# Reading the interface of a minibinder against a Shewanella dehydrogenase

The target was an FAD/FMN-containing dehydrogenase from Shewanella, possibly just one domain of it: MRHFILLLSLIFTSVSAQAAAEQQWLKVGDKLAPISLQDQFDKPIEVTAKTTMLIFSRDMDGGEVVQAAFAEAPKEQWPQNMVYIADISGMPSLIAKFIAVPKMKDYPFVLGLDREGAATANLPTTEKQATIIKLNQLEVISIEQVADANLLIKKW

The starting design was a 67-residue minibinder: QAEYRLIVALLNLENAVFVRGVAESRALSGPEKAKAAETANRWFAWALRIAAENETKRIRRALGLRN

Modelled complex:
Amino acid sequence: MRHFILLLSLIFTSVSAQAAAEQQWLKVGDKLAPISLQDQFDKPIEVTAKTTMLIFSRDMDGGEVVQAAFAEAPKEQWPQNMVYIADISGMPSLIAKFIAVPKMKDYPFVLGLDREGAATANLPTTEKQATIIKLNQLEVISIEQVADANLLIKKW
Amino acid sequence: QAEYRLIVALLNLENAVFVRGVAESRALSGPEKAKAAETANRWFAWALRIAAENETKRIRRALGLRN
């Protein structure tokens, strides 16, 4: 009875999700605005002037590259001052709620979740790849994209 | 189990509504609509697989079998 009403509200939430508008992409030499998001546990995760490496994914295959890198590399080799962010705005909301976010809670790492896509709209990606952005005081030093976990680990 | 069937029903319903929303979007070009639908369908296929795996693990634990 009351569960039927809840199901209808979830359907309308999914329909209202809109594709992000086109953005001019971040380039080497640009200054990245600080980013504040929540991780899969609803805890703050931030890109600040102390961040030296920002890893970013915008699709499922790109996210799998990053997951595989964390799984393959010992924790002692994980970069200090590194932040991983995923744009999950292309993920339907029920998938995020019931499947993806619960699965992410089993990860040995935390990641920032851009659920609406606006906070990361200017971050460049290539389909099925992970983006590596090296930063100094939020200035973009390099932008690279990799399709393989071993290539990602080589940049750590 | 009833919870598994409810989740699958919700995912299939969301897939239909989401794909329709993409098809009706005025903000996306034809190729962008096709890409968004492909992306969503890959997420739904992945999510259905994960839901099935989670249900299998739940059943094995309830029966005392190893995962």

The site centred on the target's G90 to K103 stretch, where a loop containing M91 and P92 led into a helical, largely hydrophobic surface with L94, I95, F98, I99 and A100. Target M60, D61 and E127 also faced the binder's two helices.

All structures and binding outcomes here were computed, and none was backed by an experiment. Each trial mutated the best design so far, called the template, which changed only when a variant outranked it.

## The M60 patch and the F98 edge

Trial 1 combined F18L+W46M. Binder F18 had no consistent contact, while W46, on helix 2, lay against target M60, I95, I99, A100 and K103. Compared with the template, the pair produced far looser predicted binding. The variant could not be placed reliably on the target. Loss of the broad indole ring seemed the likelier cause, although the two mutations were not separated.

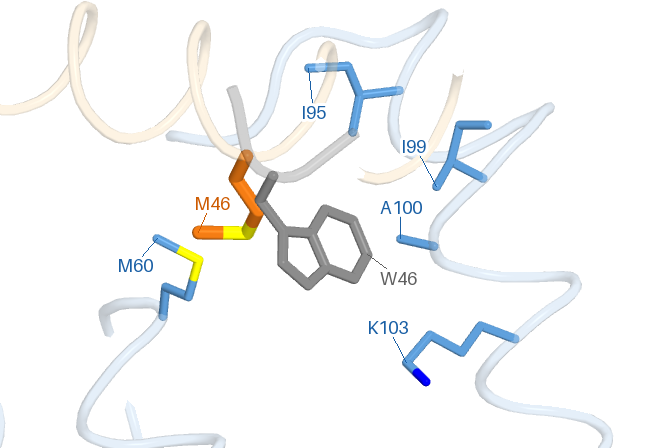
W46M laid onto the earlier pose, with the old side chain gray, the new one orange, and target M60, I95, I99, A100 and K103 blue. Throughout, dashed lines are the polar contacts of just the one model drawn; only those that persist from model to model count as bonds in the text.

Trial 2 made W46F alone, offering the same target patch a different aromatic ring. This variant was expected to bind far less tightly than the template. Again no dependable pose emerged. Aromatic character was apparently insufficient, and it probably took tryptophan's larger surface to reach from target M60 across to K103.

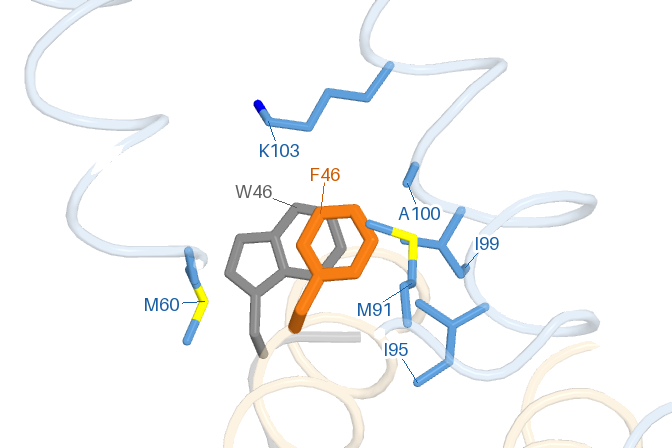
W46F laid onto the earlier pose, among target M60, M91, I95, I99, A100 and K103.

Trial 3 introduced L10K on helix 1, where the leucine rested on target F98. According to the prediction, the binder became neither better nor worse at holding the target, so the template kept L10. The lysine only grazed F98, suggesting that this packing contributed little and that the position could accommodate a charge.

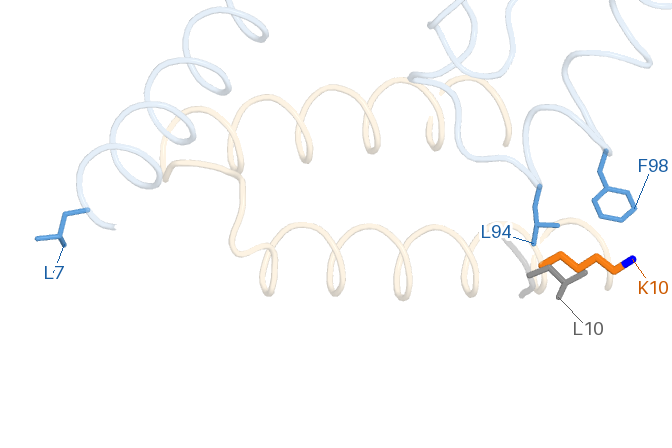
L10K beside target L7, L94 and F98.

## The periphery, I99 and the S93 backbone

Trial 4 paired A23R+R66P, in helix 1 and the C-terminal loop respectively. Neither original residue had a lasting contact with the target. Carrying both, the design was predicted to be a far stronger binder, and it became the template. The new residues made no steady contact either, so the contacts did not explain the gain. An effect on the binder's own fold was possible, from either mutation or both.

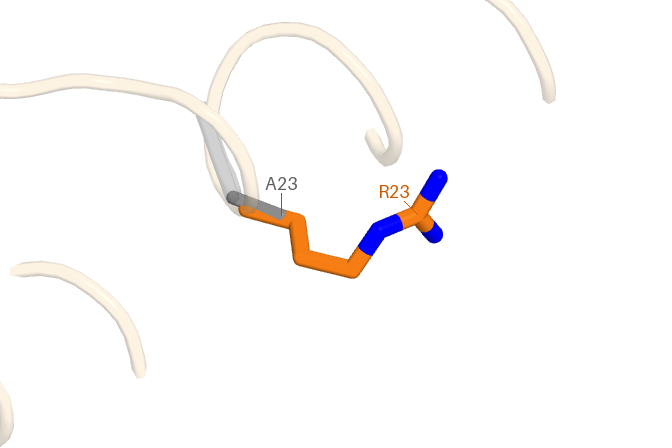
A23R with the old binder laid onto the new pose and no target residue near enough to draw.

Trial 5 tried S25Y+A51M. Binder S25 sat in a loop without a regular partner, and A51, on helix 2, just brushed target I99. The mutations produced much looser modelled binding than the template's. Y25 remained unengaged and M51 packed against I99, but the binder shifted, taking its L10 off target F98 and its L11 off I95 and I99. The longer side chain at 51 may have acted as a wedge, gaining a local contact while disturbing the overall fit.

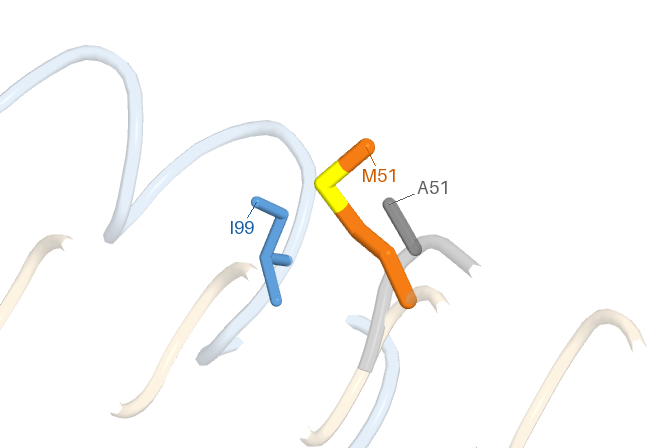
A51M next to target I99.

Trial 6 made E14I+A36W. Binder A36 had no stable contact, whereas E14 lay against target P92 and L94 and hydrogen-bonded to S93 and to the backbone of S93 and L94. The variant was expected to bind much less tightly than the template. Its position on the target was left uncertain. A carboxylate suits the exposed backbone NH groups at the start of a helix, and isoleucine cannot accept their hydrogen bonds. That was a plausible cause, though the bulky W36 could have contributed.

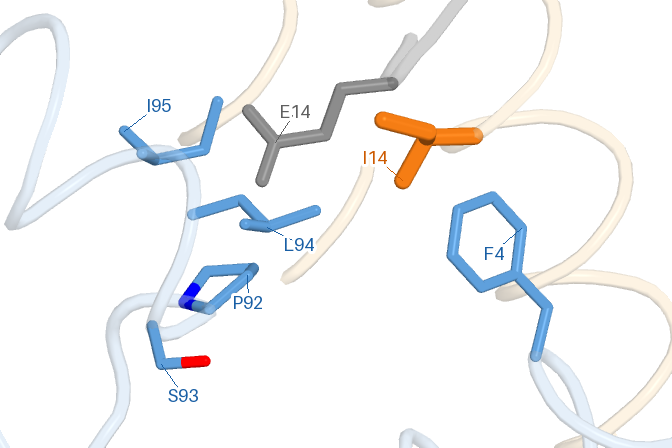
E14I with target F4, P92, S93, L94 and I95.

Trial 7 combined L28A+A51E. In the template, loop residue L28 had no persistent partner and A51 lightly touched target I99. The prediction made this binder far worse at holding the target. A28 gained no contact and E51 only skimmed I99, while the pose moved and binder L10 and L11 lost their packing on target F98 and I99, respectively. Together with trial 5, this hinted that position 51 needed to stay small, although neither trial changed it alone.

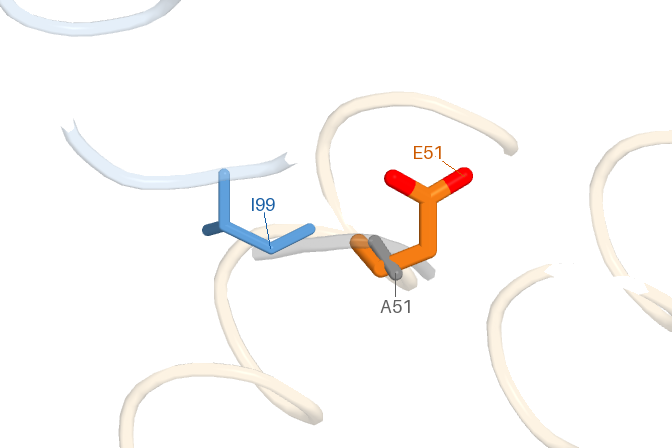
A51E beside target I99.

## Around P92 and I95

Trial 8 made W43I on helix 2, where the tryptophan covered target M60, M91, P92 and I95. With isoleucine there, the design was predicted to be a weaker binder than the template. I43 retained M60, P92 and I95 but missed M91. The pose also shifted, separating binder R42 from target M60 and binder W46 from target I95. The large ring probably both filled this surface and helped seat its neighbours.

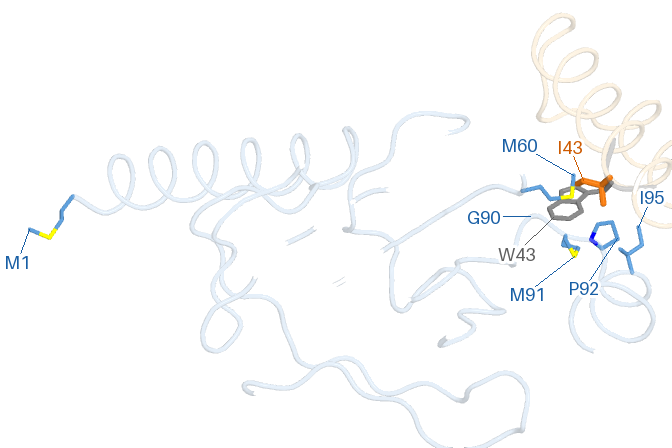
W43I among target M60, G90, M91, P92 and I95.

Trial 9 changed the flanking residues with R42Y+F44W. Binder R42 leaned on target M60 and formed a salt bridge with D61, and F44 packed against P92 and I95. Relative to the template, the pair gave far looser computed binding. Y42 hardly reached M60 and W44 hardly reached I95, although binder W43 gained a hydrogen bond to the target's G90 backbone. Losing the salt bridge was a reasonable suspect, but a poor fit for the larger ring at 44 could not be excluded.

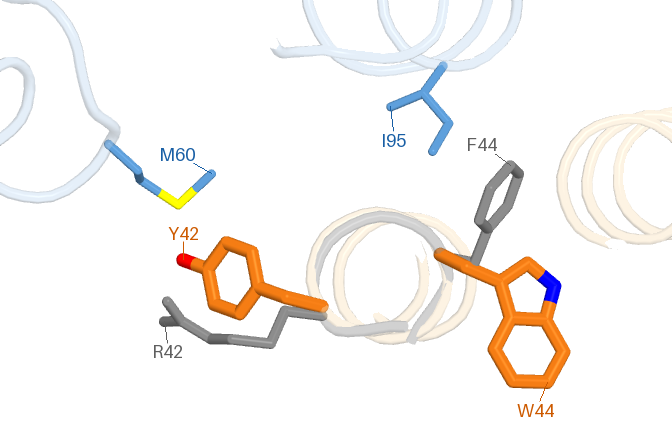
R42Y+F44W near target M60 and I95, with the old binder laid onto the new pose.

Trial 10 introduced A40L at a helix 2 position with no regular target contact. The variant was expected to bind more tightly than the template, and it was carried forward. L40 made only glancing contact with target P92, and the pose shifted. So light a touch hardly explained the result, but the leucine may have filled space near the loop and settled the binder more favorably.

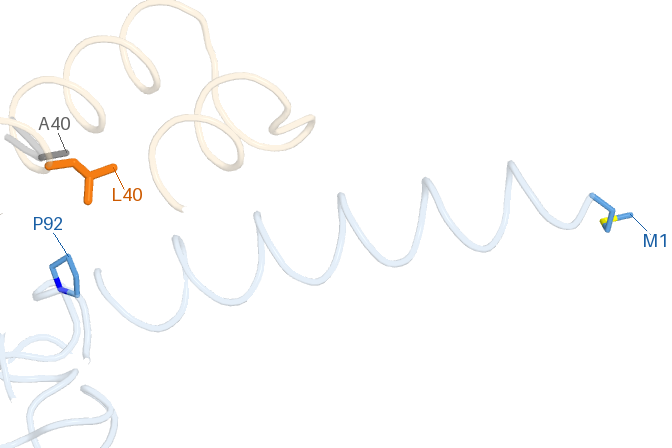
A40L with target M1 and P92.

Trial 11 made A47M, replacing an alanine that sat directly on target I95 and I99. According to the prediction, the binder became much worse at holding the target. No convincing bound arrangement was found. Where a methyl group already reaches the opposing surface there is usually little spare room, so methionine probably pushed the helices of binder and target apart.

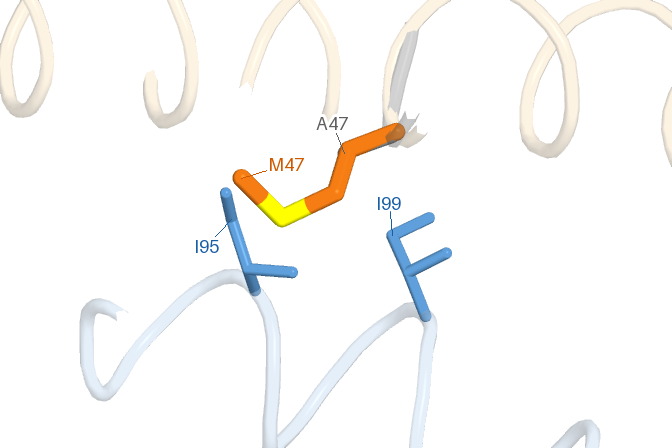
A47M laid onto the earlier pose, against target I95 and I99.

Trial 12 paired F44V+I50M. Binder F44 rested on target P92 and I95, and I50 on I99 and K103. Carrying these mutations, the design was predicted to be a far weaker binder than the template. M50 kept the same partners, while V44 only brushed I95. Binder F18, W43 and A47 lost packing on target P92, I95 and I99, respectively, as binder V17 and A36 picked up target L8 and V15. This wider loosening of the main site was the likely problem, and either mutation could have caused it.

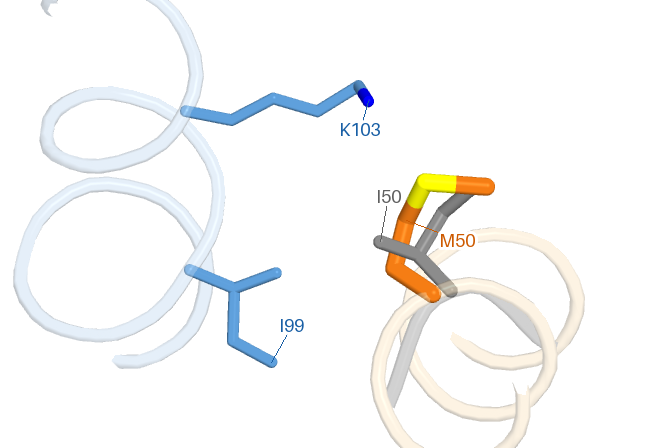
I50M beside target I99 and K103, with the old binder laid onto the new pose.

Trial 13 combined F18L+F44H. In this template, both phenylalanines lay against target P92, and F44 also met I95. The pair produced tighter predicted binding, and the variant became the template. L18 held on to P92, while H44 scarcely touched I95. Binder L11 gained packing on target L94, and E14 gained a hydrogen bond to the I95 backbone, so helix 1 may have seated better. Neither mutation could be credited alone, but close packing from position 44 appeared dispensable. The result also supported W46M as the main liability in trial 1.

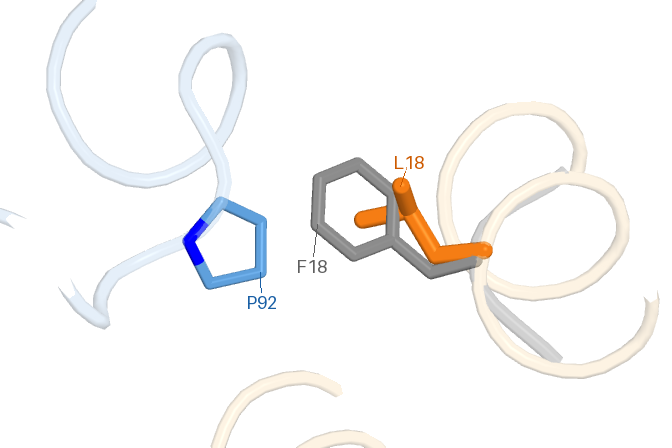
F18L next to target P92.

## The L94 and F98 face, and the E127 contact

Trial 14 tried I7L+S29G. Binder I7, on helix 1, grazed target F98 and I99, and loop residue S29 had no steady partner. The variant was expected to bind about as well as the template and was not adopted. L7 packed on F98 while binder L10 lost that contact, and G29 stayed unengaged. One leucine seemed simply to have taken over from another.

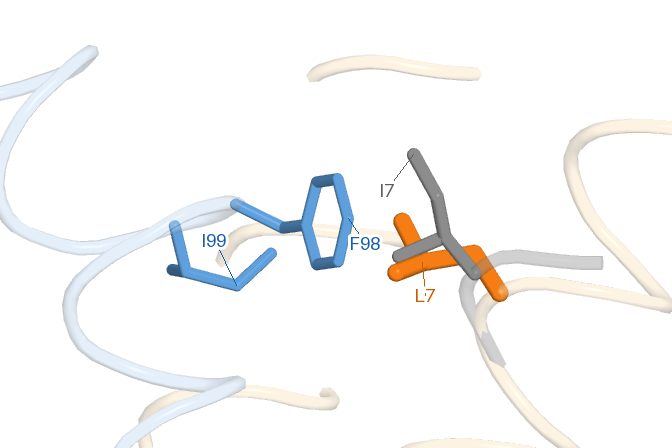
I7L with target F98 and I99.

Trial 15 made L10V+L11Q. Binder L10 touched target F98, and L11 nestled against L94, I95 and I99. The prediction left this binder worse at holding the target. V10 packed on L94 instead, while Q11 kept I95 and hydrogen-bonded to the L94 backbone. Since position 10 had tolerated lysine, glutamine was the likelier culprit, its new bond perhaps failing to repay the cost of burying a polar amide among hydrophobic residues.

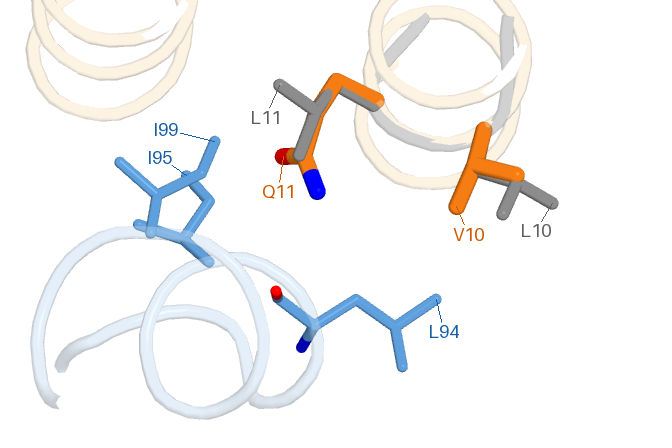
L10V+L11Q near target L94, I95 and I99, with the old binder laid onto the new pose.

Trial 16 paired I7L+A37I, again replacing the isoleucine that skimmed target F98 and I99, along with a helix 2 alanine lacking any regular contact. With both mutations, the design was predicted to be much the same binder as the template, which stayed in place. L7 again took over F98 from binder L10, and I37 found no lasting partner. This looked like the same even trade as in trial 14.

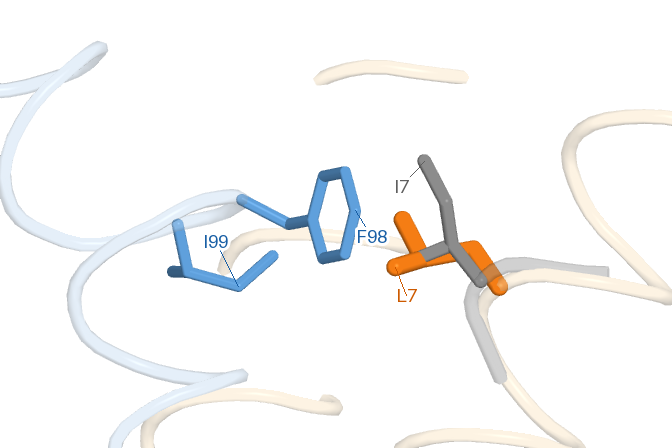
I7L beside target F98 and I99, with the old binder laid onto the new pose.

Trial 17 introduced L11I alone, at the leucine contacting target L94, I95 and I99. It produced roughly equivalent modelled binding, and the template kept leucine. The isoleucine packed only on I95. Hydrophobic contact with I95 therefore seemed to matter more here than reaching its neighbours, which fitted polarity being the problem in trial 15.

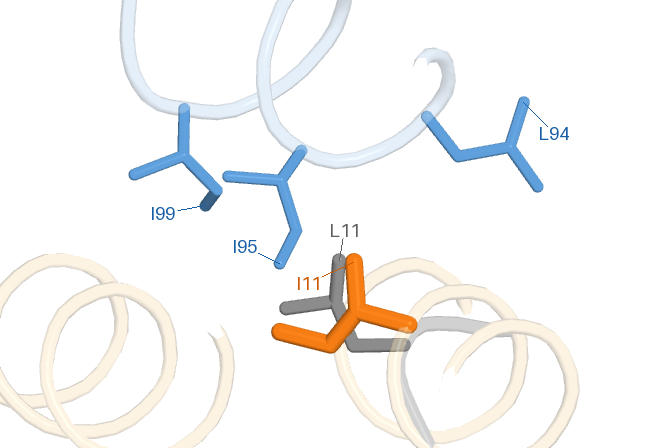
L11I among target L94, I95 and I99.

Trial 18 combined K35R+I59L on helix 2. Binder K35 formed a salt bridge with target E127, and I59 had no consistent contact. The variant was expected to bind about as tightly as the template and was not carried forward. R35 preserved the bridge and L59 remained unengaged, so both conservative swaps probably left the relevant chemistry intact.

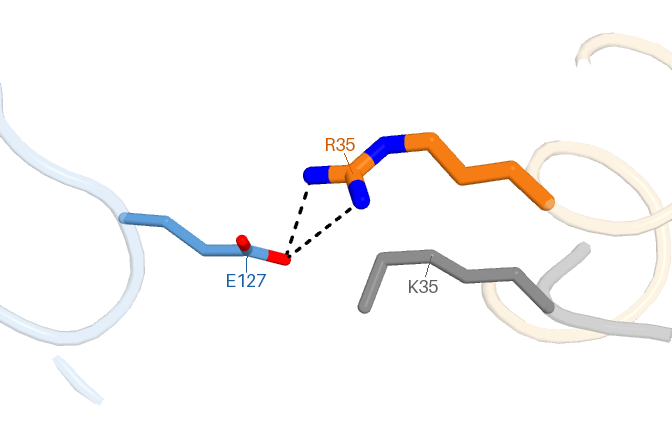
K35R facing target E127.

## The whole interface

The best design was the variant from trial 13, carrying F18L+A23R+A40L+F44H+R66P, and it was predicted to bind far better than the start: QAEYRLIVALLNLENAVLVRGVRESRALSGPEKAKAAETLNRWHAWALRIAAENETKRIRRALGLPN

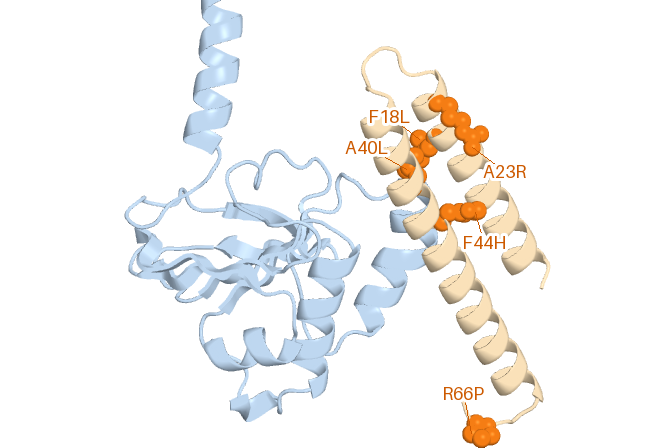
The final complex, with the target pale blue, the binder pale orange, and side chains that differ from the start as orange spheres.

The predictions favored a hydrophobic helix 2 face with large and small side chains in particular places. Tryptophans at binder positions 43 and 46 covered target M60 and the surface from M91 to K103, alanine at 47 allowed a close approach to I95 and I99, and I50 lay on I99 and K103. Leucine was preferred to alanine at 40. Shrinking either tryptophan or putting methionine at 47 was unfavorable even as a single mutation.

On evidence mostly from paired mutations, the predictions also favored glutamate at binder position 14 for the target's S93 to I95 backbone, leucine or isoleucine at 11 for I95, and leucine at 18, beside P92, together with histidine at 44. Positive residues faced the target's acids, with arginine at 42 for D61 and either lysine or arginine at 35 for E127. Positions 7 and 10 were more forgiving, and A23R+R66P helped without any steady target contact. The changes to avoid, so far as those pairs could show, were a polar residue at 11, a hydrophobic one at 14, loss of the charge at 42, and a long side chain at 51.